Mutations in a nanobody designed against acylphosphatase

The starting design is a nanobody with no well-defined predicted placement on its target, the acylphosphatase of Coprothermobacter. All structures and binding changes described here are computational predictions, not observations.

Target sequence: MKAFRAIVRGYVQGVGFRYSAVRMADKIGNITGYIRNLPNGTIEVVAEGPEEELKEFLNWLHHGPSSAIVERVDVEYQPYTGQYKSFIVKF

Starting nanobody: QLQLVESGGGLVQAGGSMRLSCAASGSILGKIMGWHRQAPGKQRELVAAILGDKTLYDDSVKGRFTISRDNTKNTVYLQMNSLKVEDTAVYYCARFYSVRGGQKQYWGQGTQVTVSS

A model of the two together, with the target as the first chain:
């Protein structure tokens, strides 16, 4: 079990990114945490789960939905906490 | 200091075509470049953006507008076809890039596009 915090940068807000991320996390399976817009125009993602599922999800975050252009994803790995039950949009 | 200079705007009849150019004073390689527009009384909105081979278009312009770039000339283009009166706006070139703690856009001065019926 692993965890990361990521900042997604680019044309990423107002383009269905958060909805697509929740759907992708559900499709991959075994991913918990949250996604939210930040006031500076970026997106914060906190994700926990098995290493292989997290790698797949992080790879997807580098591309996003077809309606977004992701320039960069800045990732910080963190200790697993187990505090999340699902992957949701946080406000 | 980066400069973005738009050109190619003007008056055109509905159904017509126009090509906008944006010349950058520095390299555009590896950066998101884009076109935004602001119609009277409206907020500035994204029209199209490009990074490498990936492009993004607002739904209102898909199939009519094409963004492209020439990295050797550090220039971005917006080919606008089948123009409609509602495309009337000031069109701004933008260079997007990441910074610590956020992201920034640098804007050109804009070029007016007026579509008459």
């Amino acid at each position: 079990m692993k965890a990361f915090r990521a900042i997604v940068r680019g044309y990423v807000q107002g383009v269905g990114f958060r909805y697509s991320a929740v759907r992708m996390a559900d499709k991959i399976g075994n991913i918990t945490g949250y996604i939210r817009n930040l006031p500076n125009g970026t997106i914060e993602v906190v994700a926990e789960g098995p290493e292989e599922e997290l790698k797949e999800f992080l790879n997807w975050l580098h591309h996003g939905p077809s309606s977004a252009i992701v320039e960069r994803v800045d990732v910080e790995y963190q200790p697993y906490t187990g505090q999340y039950k699902s992957f949701i949009v946080k406000f | 200091q980066l400069q973005l200079v738009e050109s190619g705007g003007g008056l055109v009849q509905a159904g017509g075509s126009m090509r906008l150019s944006c010349a950058a004073s520095g390299s555009i390689l590896g950066k998101i470049m884009g076109w935004h527009r602001q119609a009277p009384g409206k907020q500035r909105e994204l029209v199209a953006a490009i990074l490498g081979d990936k492009t993004l278009y607002d739904d209102s312009v898909k199939g009519r507008f094409t963004i492209s770039r020439d990295n050797t000339k550090n220039t971005v283009y917006l080919q606008m076809n089948s123009l409609k009166v509602e495309d009337t706006a000031v069109y701004y070139c933008a260079r997007f890039y990441s910074v610590r703690g956020g992201q920034k856009q640098y804007w050109g001065q804009g070029t007016q596009v007026t579509v008459s019926s």

Numbering is sequential along each chain and follows no antibody scheme. Each design is made from, and compared with, the best one so far, called the template. Mutations are always in the nanobody, whose binding loops are CDR1, CDR2 and CDR3.

The first design has tyrosine in place of Lys54 in CDR2 and serine in place of Gly102 in CDR3. Neither old residue has contacts that can be trusted. Predicted binding worsens. The placement stays uncertain, so contacts cannot explain the loss.

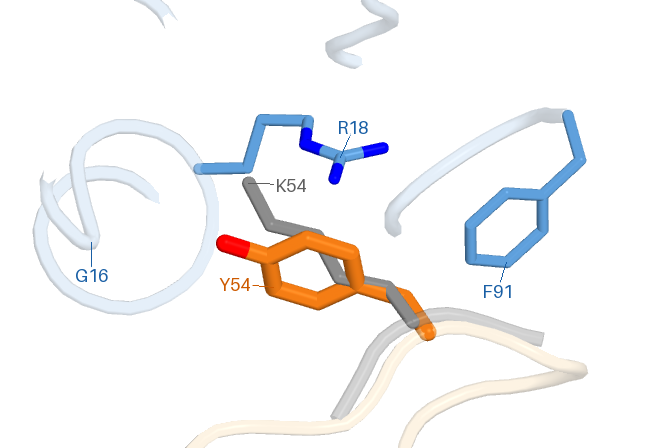
Tyrosine (orange) in place of Lys54 (gray), with target Gly16, Arg18 and Phe91 (blue) and the old binder laid onto the new pose. The close-ups each come from a single predicted structure, whose polar contacts are dashed; the description keeps to bonds found in a majority of the models.

The next has serine in place of Lys54 and tyrosine in place of Gln103 in CDR3, again with no known contacts. Against the template, the pair is predicted to make a poorer binder. This nanobody also fails to settle on a site.

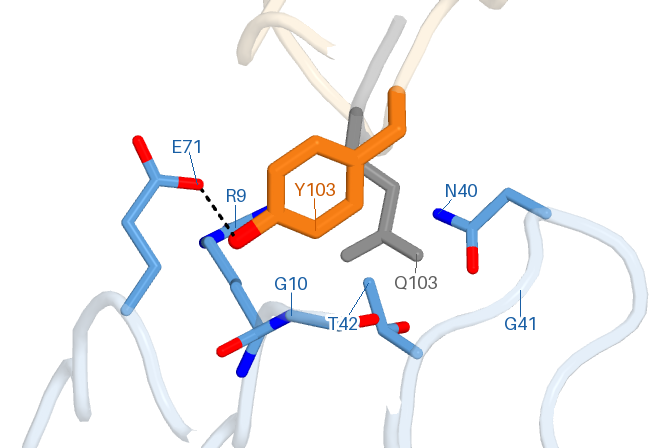
Tyrosine in place of Gln103, with target Arg9, Gly10, Asn40, Gly41 and Thr42.

Glutamate in place of Lys54 comes with lysine in place of Tyr97, a CDR3 residue whose partners are equally unclear. This design is expected to engage the target less tightly than the template does. No reliable pose emerges to show whether moving the charges is the cause.

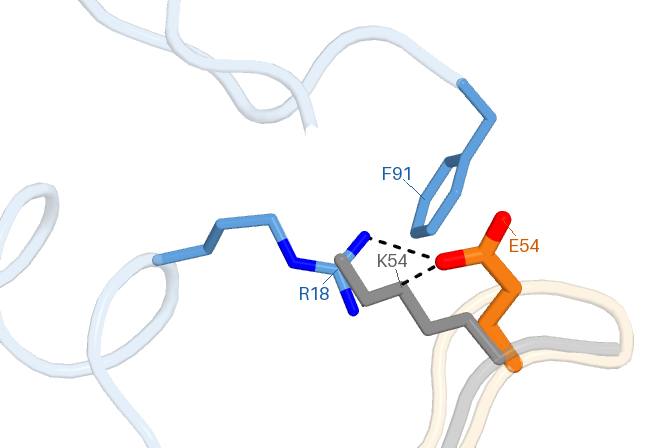
Glutamate in place of Lys54, with target Arg18 and Phe91 and the old binder laid onto the new pose.

Alanine in place of Leu56 in CDR2 and leucine in place of Phe96 in CDR3 shrink two hydrophobic side chains that have no assignable contacts. Predicted binding improves, and this design becomes the template. The nanobody now takes a definite pose, with Ala56 against target Ser67, Ala68 and Ile69, and Leu96 against Gly10 and Tyr11 on a target strand. Less bulk may let the two surfaces meet closely, though neither mutation can be credited alone.

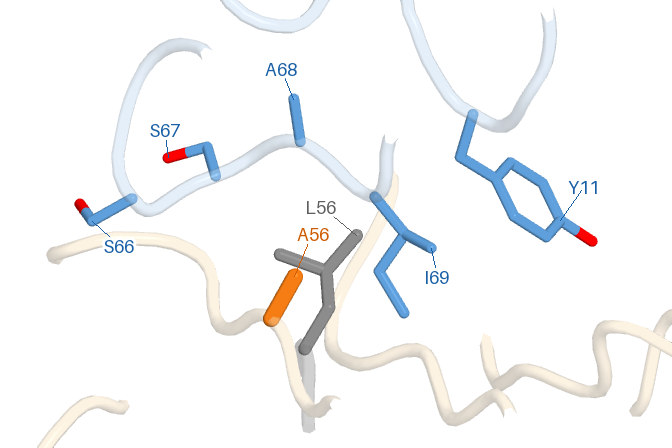
Alanine in place of Leu56, with target Tyr11, Ser66, Ser67, Ala68 and Ile69.

Two CDR2 mutations follow: isoleucine in place of Leu51, which rests against target Ile69 and Glu71, and glutamate in place of Asp58, which has no lasting contact. Together they are predicted to weaken binding. The pose becomes uncertain. Isoleucine branches closer to the backbone than leucine and may fit this strand less well, but the glutamate could also contribute.

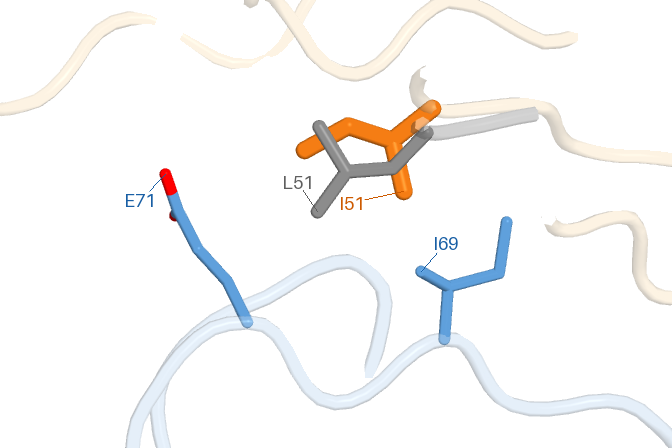
Isoleucine in place of Leu51, with target Ile69 and Glu71.

Another design has methionine in place of Lys54 and histidine in place of Ser98 in CDR3. The lysine hydrogen-bonds to the backbone of target Val70, and the serine to target Glu71. The nanobody bearing both mutations is modelled as binding far less tightly than the template. It loses its defined placement. Methionine cannot donate the lysine's hydrogen bond, and a rigid histidine ring may sit awkwardly where the serine was.

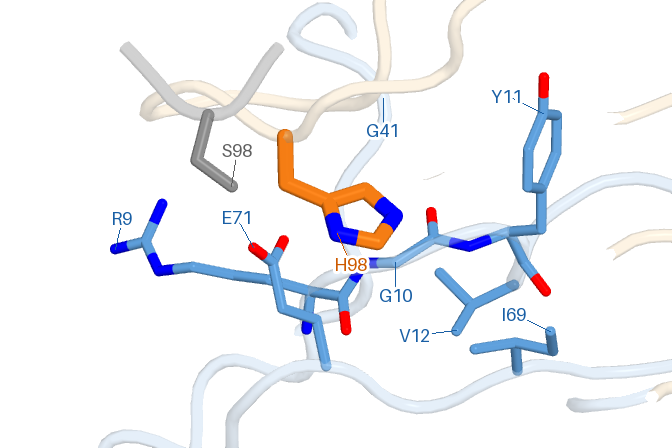
Histidine in place of Ser98, laid onto the template's pose, with target Arg9, Gly10, Tyr11 and Glu71.

Isoleucine in place of Ala49 in CDR2 is paired with glutamate in place of Gly101 in CDR3. The alanine lies against target Tyr11 and Ile69, while the glycine's backbone hydrogen-bonds to target Asn40. Computed binding worsens sharply, and no clear pose remains. There may be room for little more than a methyl group at position 49, and the loop may need glycine's flexibility at 101.

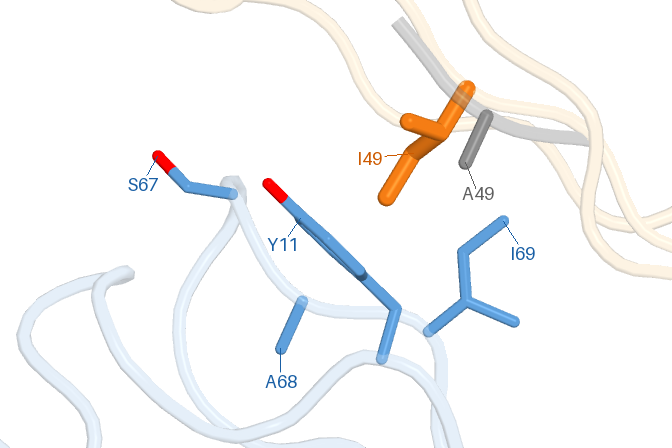
Isoleucine in place of Ala49, with target Tyr11, Ser67, Ala68 and Ile69.

Isoleucine in place of Ala49 appears again, now with arginine in place of Ser98, the hydrogen-bond partner of target Glu71. Against the template, this is predicted to be a far poorer binder. Its position on the target is unresolved. Crowding at 49 would account for both isoleucine designs, though the arginine also brings positive charge near target Arg9.

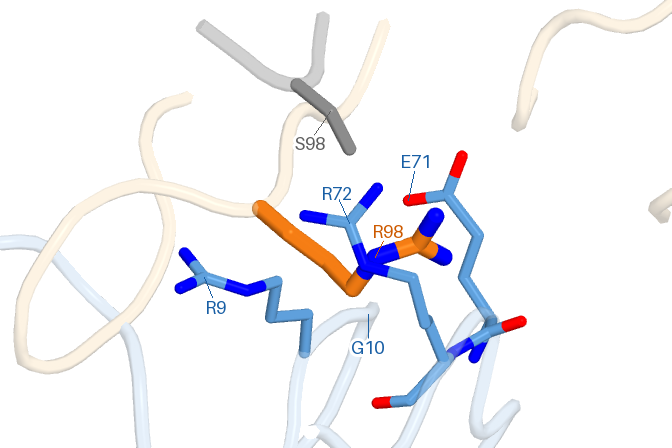
Arginine in place of Ser98, laid onto the template's pose, with target Arg9, Gly10, Glu71 and Arg72.

Tyrosine in place of Ala56 and threonine in place of Leu96 alter the residues that cover, respectively, target Ser67 to Ile69 and target Gly10 and Tyr11. This design is expected to hold the target much less tightly than the template does. It cannot be placed reliably. Tyrosine probably restores unwanted bulk at 56, while threonine offers the target's aromatic ring less nonpolar surface.

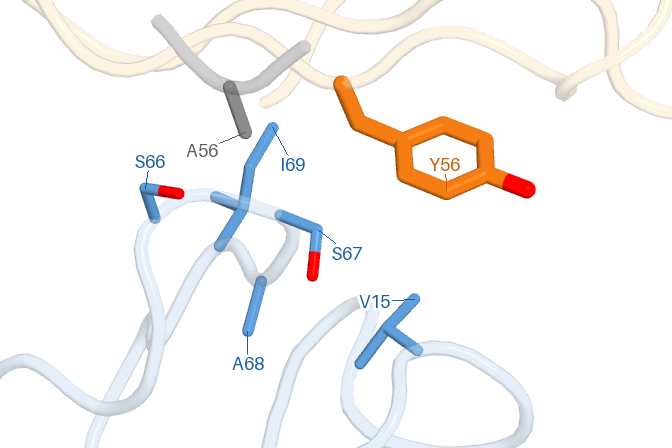
Tyrosine in place of Ala56, with target Val15, Ser66, Ser67, Ala68 and Ile69.

Next come arginine in place of Ala49 and valine in place of Leu96, at two positions that both touch target Tyr11. Predicted binding falls steeply, and the pose is again undefined. A long, charged side chain likely suits the nonpolar spot by target Tyr11 and Ile69 poorly, and valine may lack leucine's reach.

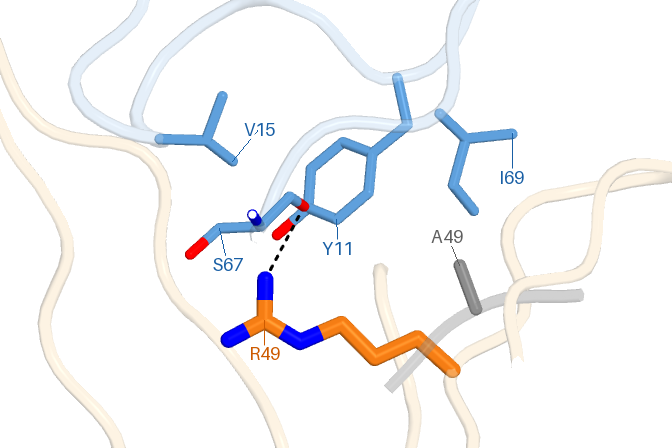
Arginine in place of Ala49, with target Tyr11, Val15, Ser67 and Ile69.

Arginine in place of Lys54 is combined with valine in place of Tyr97. The lysine bonds to the backbone of target Val70, while the tyrosine makes no consistent contact. The pair is predicted to make a better binder than the template, and both mutations are carried forward. Arg54 keeps the bond, and Val97 likewise has no regular partner, so the contacts do not explain the gain. Arginine may be the better-placed donor, or valine may help shape CDR3.

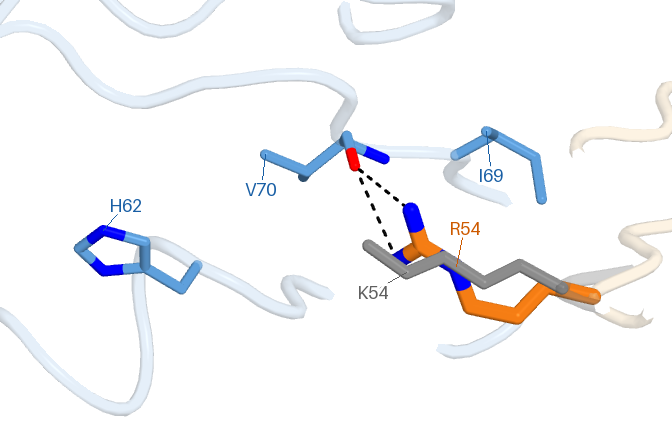
Arginine in place of Lys54, with target His62, Ile69 and Val70.

The following design has phenylalanine in place of Leu51, which meets target Ile69 and Glu71, and proline in place of Leu96, which meets target Gly10 and Tyr11. It is modelled as engaging the target far less tightly than the template does. Phe51 keeps both partners, but Pro96 reaches only Tyr11. Binder Arg54 shifts its backbone bond from target Val70 to His63, and Ser98 loses its bond to Glu71, although Ala49 gains contact with target Ile69. The larger ring, proline's constrained backbone or both seem to disturb the wider interface.

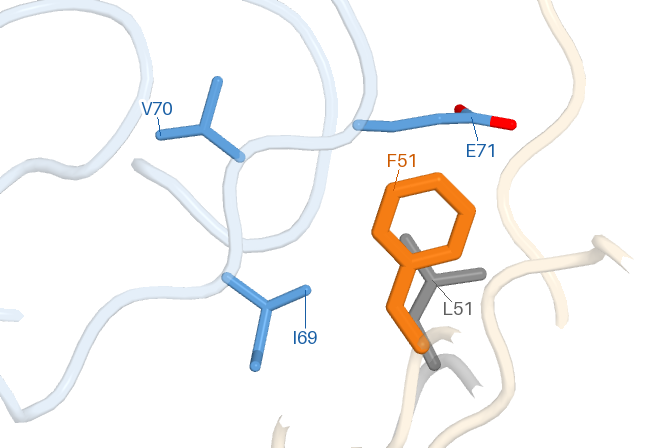
Phenylalanine in place of Leu51, with target Ile69, Val70 and Glu71.

Leucine in place of Ile32 in CDR1 comes with leucine in place of Ser98. The isoleucine contacts target Tyr11, Ile69 and Glu71, and the serine hydrogen-bonds to Glu71. Computed binding improves, making this the template. Leu32 keeps the old partners and adds target Gly10, while Leu98 lies against target Arg9, Glu71 and Arg72. Those charged residues have nonpolar stems on which a leucine can rest. The added packing plausibly outweighs losing both the serine's bond and a backbone-to-backbone bond between binder Gln103 and target Asn40.

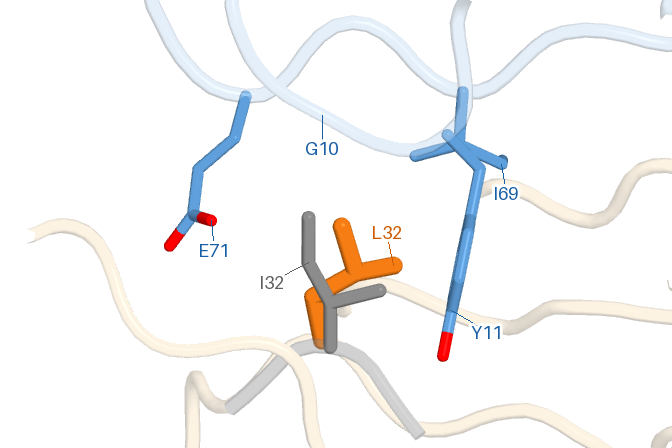
Leucine in place of Ile32, with target Gly10, Tyr11, Ile69 and Glu71.

Serine in place of Met33 in CDR1 is paired with glutamate in place of Gly102. The methionine only grazes target Tyr11, and the glycine's backbone hydrogen-bonds to target Arg9. Against the template, the prediction is a poorer binder. Ser33 still grazes Tyr11, while Glu102 merely brushes target Arg9 and Asn40, and binder Gly101 takes up a backbone bond to Arg9. A side chain at 102 may distort the turn, which would also fit the earlier serine there.

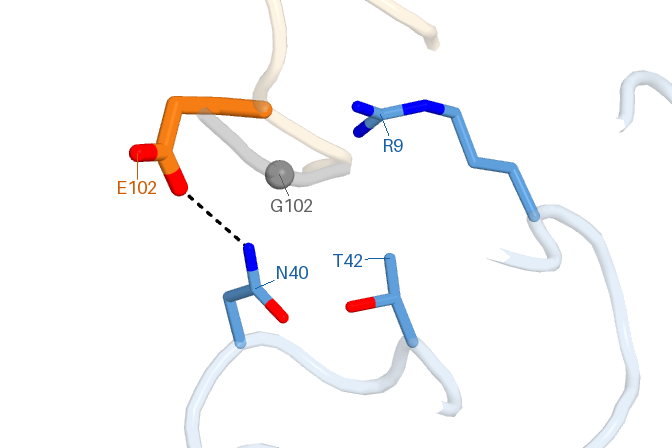
Glutamate in place of Gly102, with target Arg9, Asn40 and Thr42.

Another design has lysine in place of Gly34 in CDR1 and methionine in place of Gln103. The glycine lightly touches target Tyr11. The glutamine hydrogen-bonds to the backbone of target Gly10 and Gly41 and rests against Gly41 and Thr42. This nanobody is expected to bind far less tightly than the template, and it has no settled pose. Methionine lacks the amide for those bonds, and lysine may crowd Tyr11.

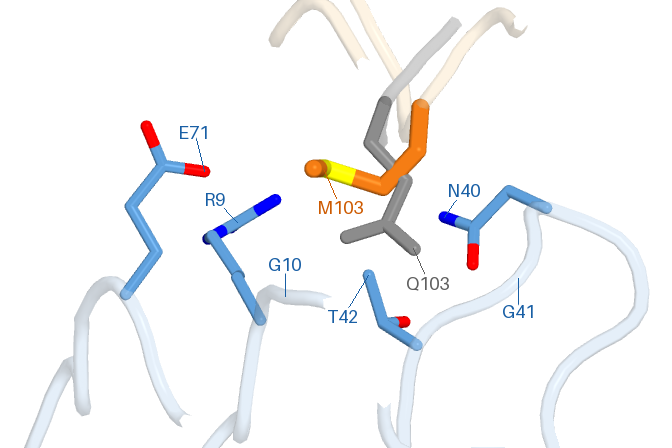
Methionine in place of Gln103, with target Gly10, Asn40, Gly41 and Thr42.

Valine in place of Leu98 and proline in place of Gly101 change the side chain lying on target Arg9, Glu71 and Arg72 and the backbone bonded to target Asn40. Predicted binding worsens greatly, and the placement becomes unclear. Valine may be too short to span those side chains, while proline has no backbone NH and may force the loop out of shape.

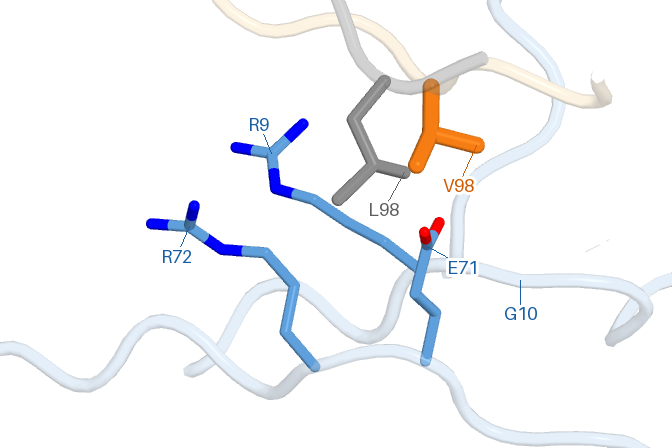
Valine in place of Leu98, with target Arg9, Gly10, Glu71 and Arg72.

Methionine in place of Leu98 and lysine in place of Gly101 involve the same contacts. The pair is predicted to leave a weaker binder than the template. Met98 touches target Arg9 and Glu71 but no longer Arg72, and Lys101 keeps the backbone bond to Asn40. The lost packing is a likely cost, though reduced flexibility or added charge at 101 may share in it.

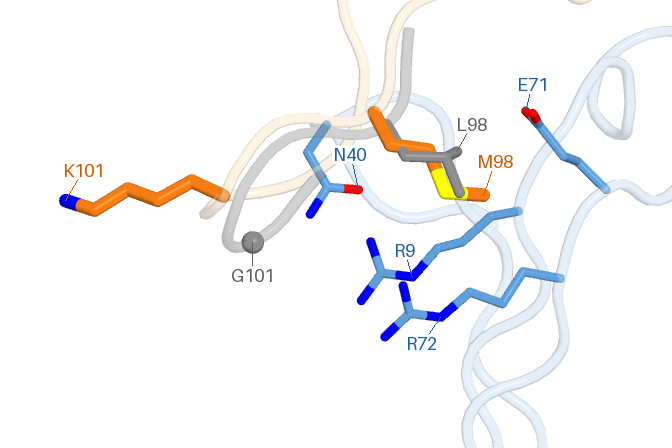
Methionine in place of Leu98 and lysine in place of Gly101, with target Arg9, Asn40, Glu71 and Arg72.

The best design overall differs from the start by Leu32, Arg54, Ala56, Leu96, Val97 and Leu98. It is predicted to bind far better than the starting nanobody, with moderate confidence in the modelled interface.

Final nanobody: QLQLVESGGGLVQAGGSMRLSCAASGSILGKLMGWHRQAPGKQRELVAAILGDRTAYDDSVKGRFTISRDNTKNTVYLQMNSLKVEDTAVYYCARLVLVRGGQKQYWGQGTQVTVSS

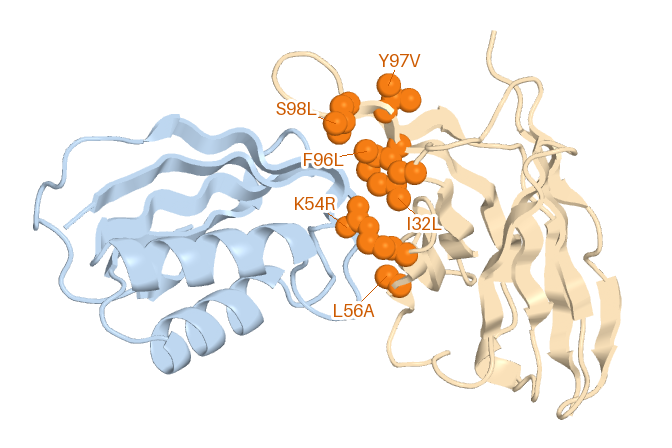
The whole final complex, with the target pale blue, the binder pale orange and the side chains that differ from the start as orange spheres.

The predictions favor a binder that covers target Tyr11 and Ile69 with closely fitted nonpolar side chains. Because the mutations come in pairs, the preference at any one position is an inference. Leucine suits binder positions 32, 51 and 96, and also 98, where it spans target Arg9, Glu71 and Arg72. The small alanine suits 49 and 56. Binder His36, Leu46 and Gln105 complete the surroundings of Tyr11, the glutamine adding a hydrogen bond.

Around this patch, the predictions favor hydrogen bonds, many involving backbone. Binder position 54 takes a long, positive donor for target Val70, and 103 a glutamine for target Gly10 and Gly41. Glycines at 101 and 102, together with Val99, present their backbone to target Arg9 and Asn40, while binder Tyr57 and Lys62 bond to target Ser67 and Ser66. The predictions disfavor bulk at 34, 49 and 56, replacements for leucine at 51, 96 and 98 even when chemically similar, proline at 96 or 101, and loss of the CDR3 glycines or of the donors at 54 and 103.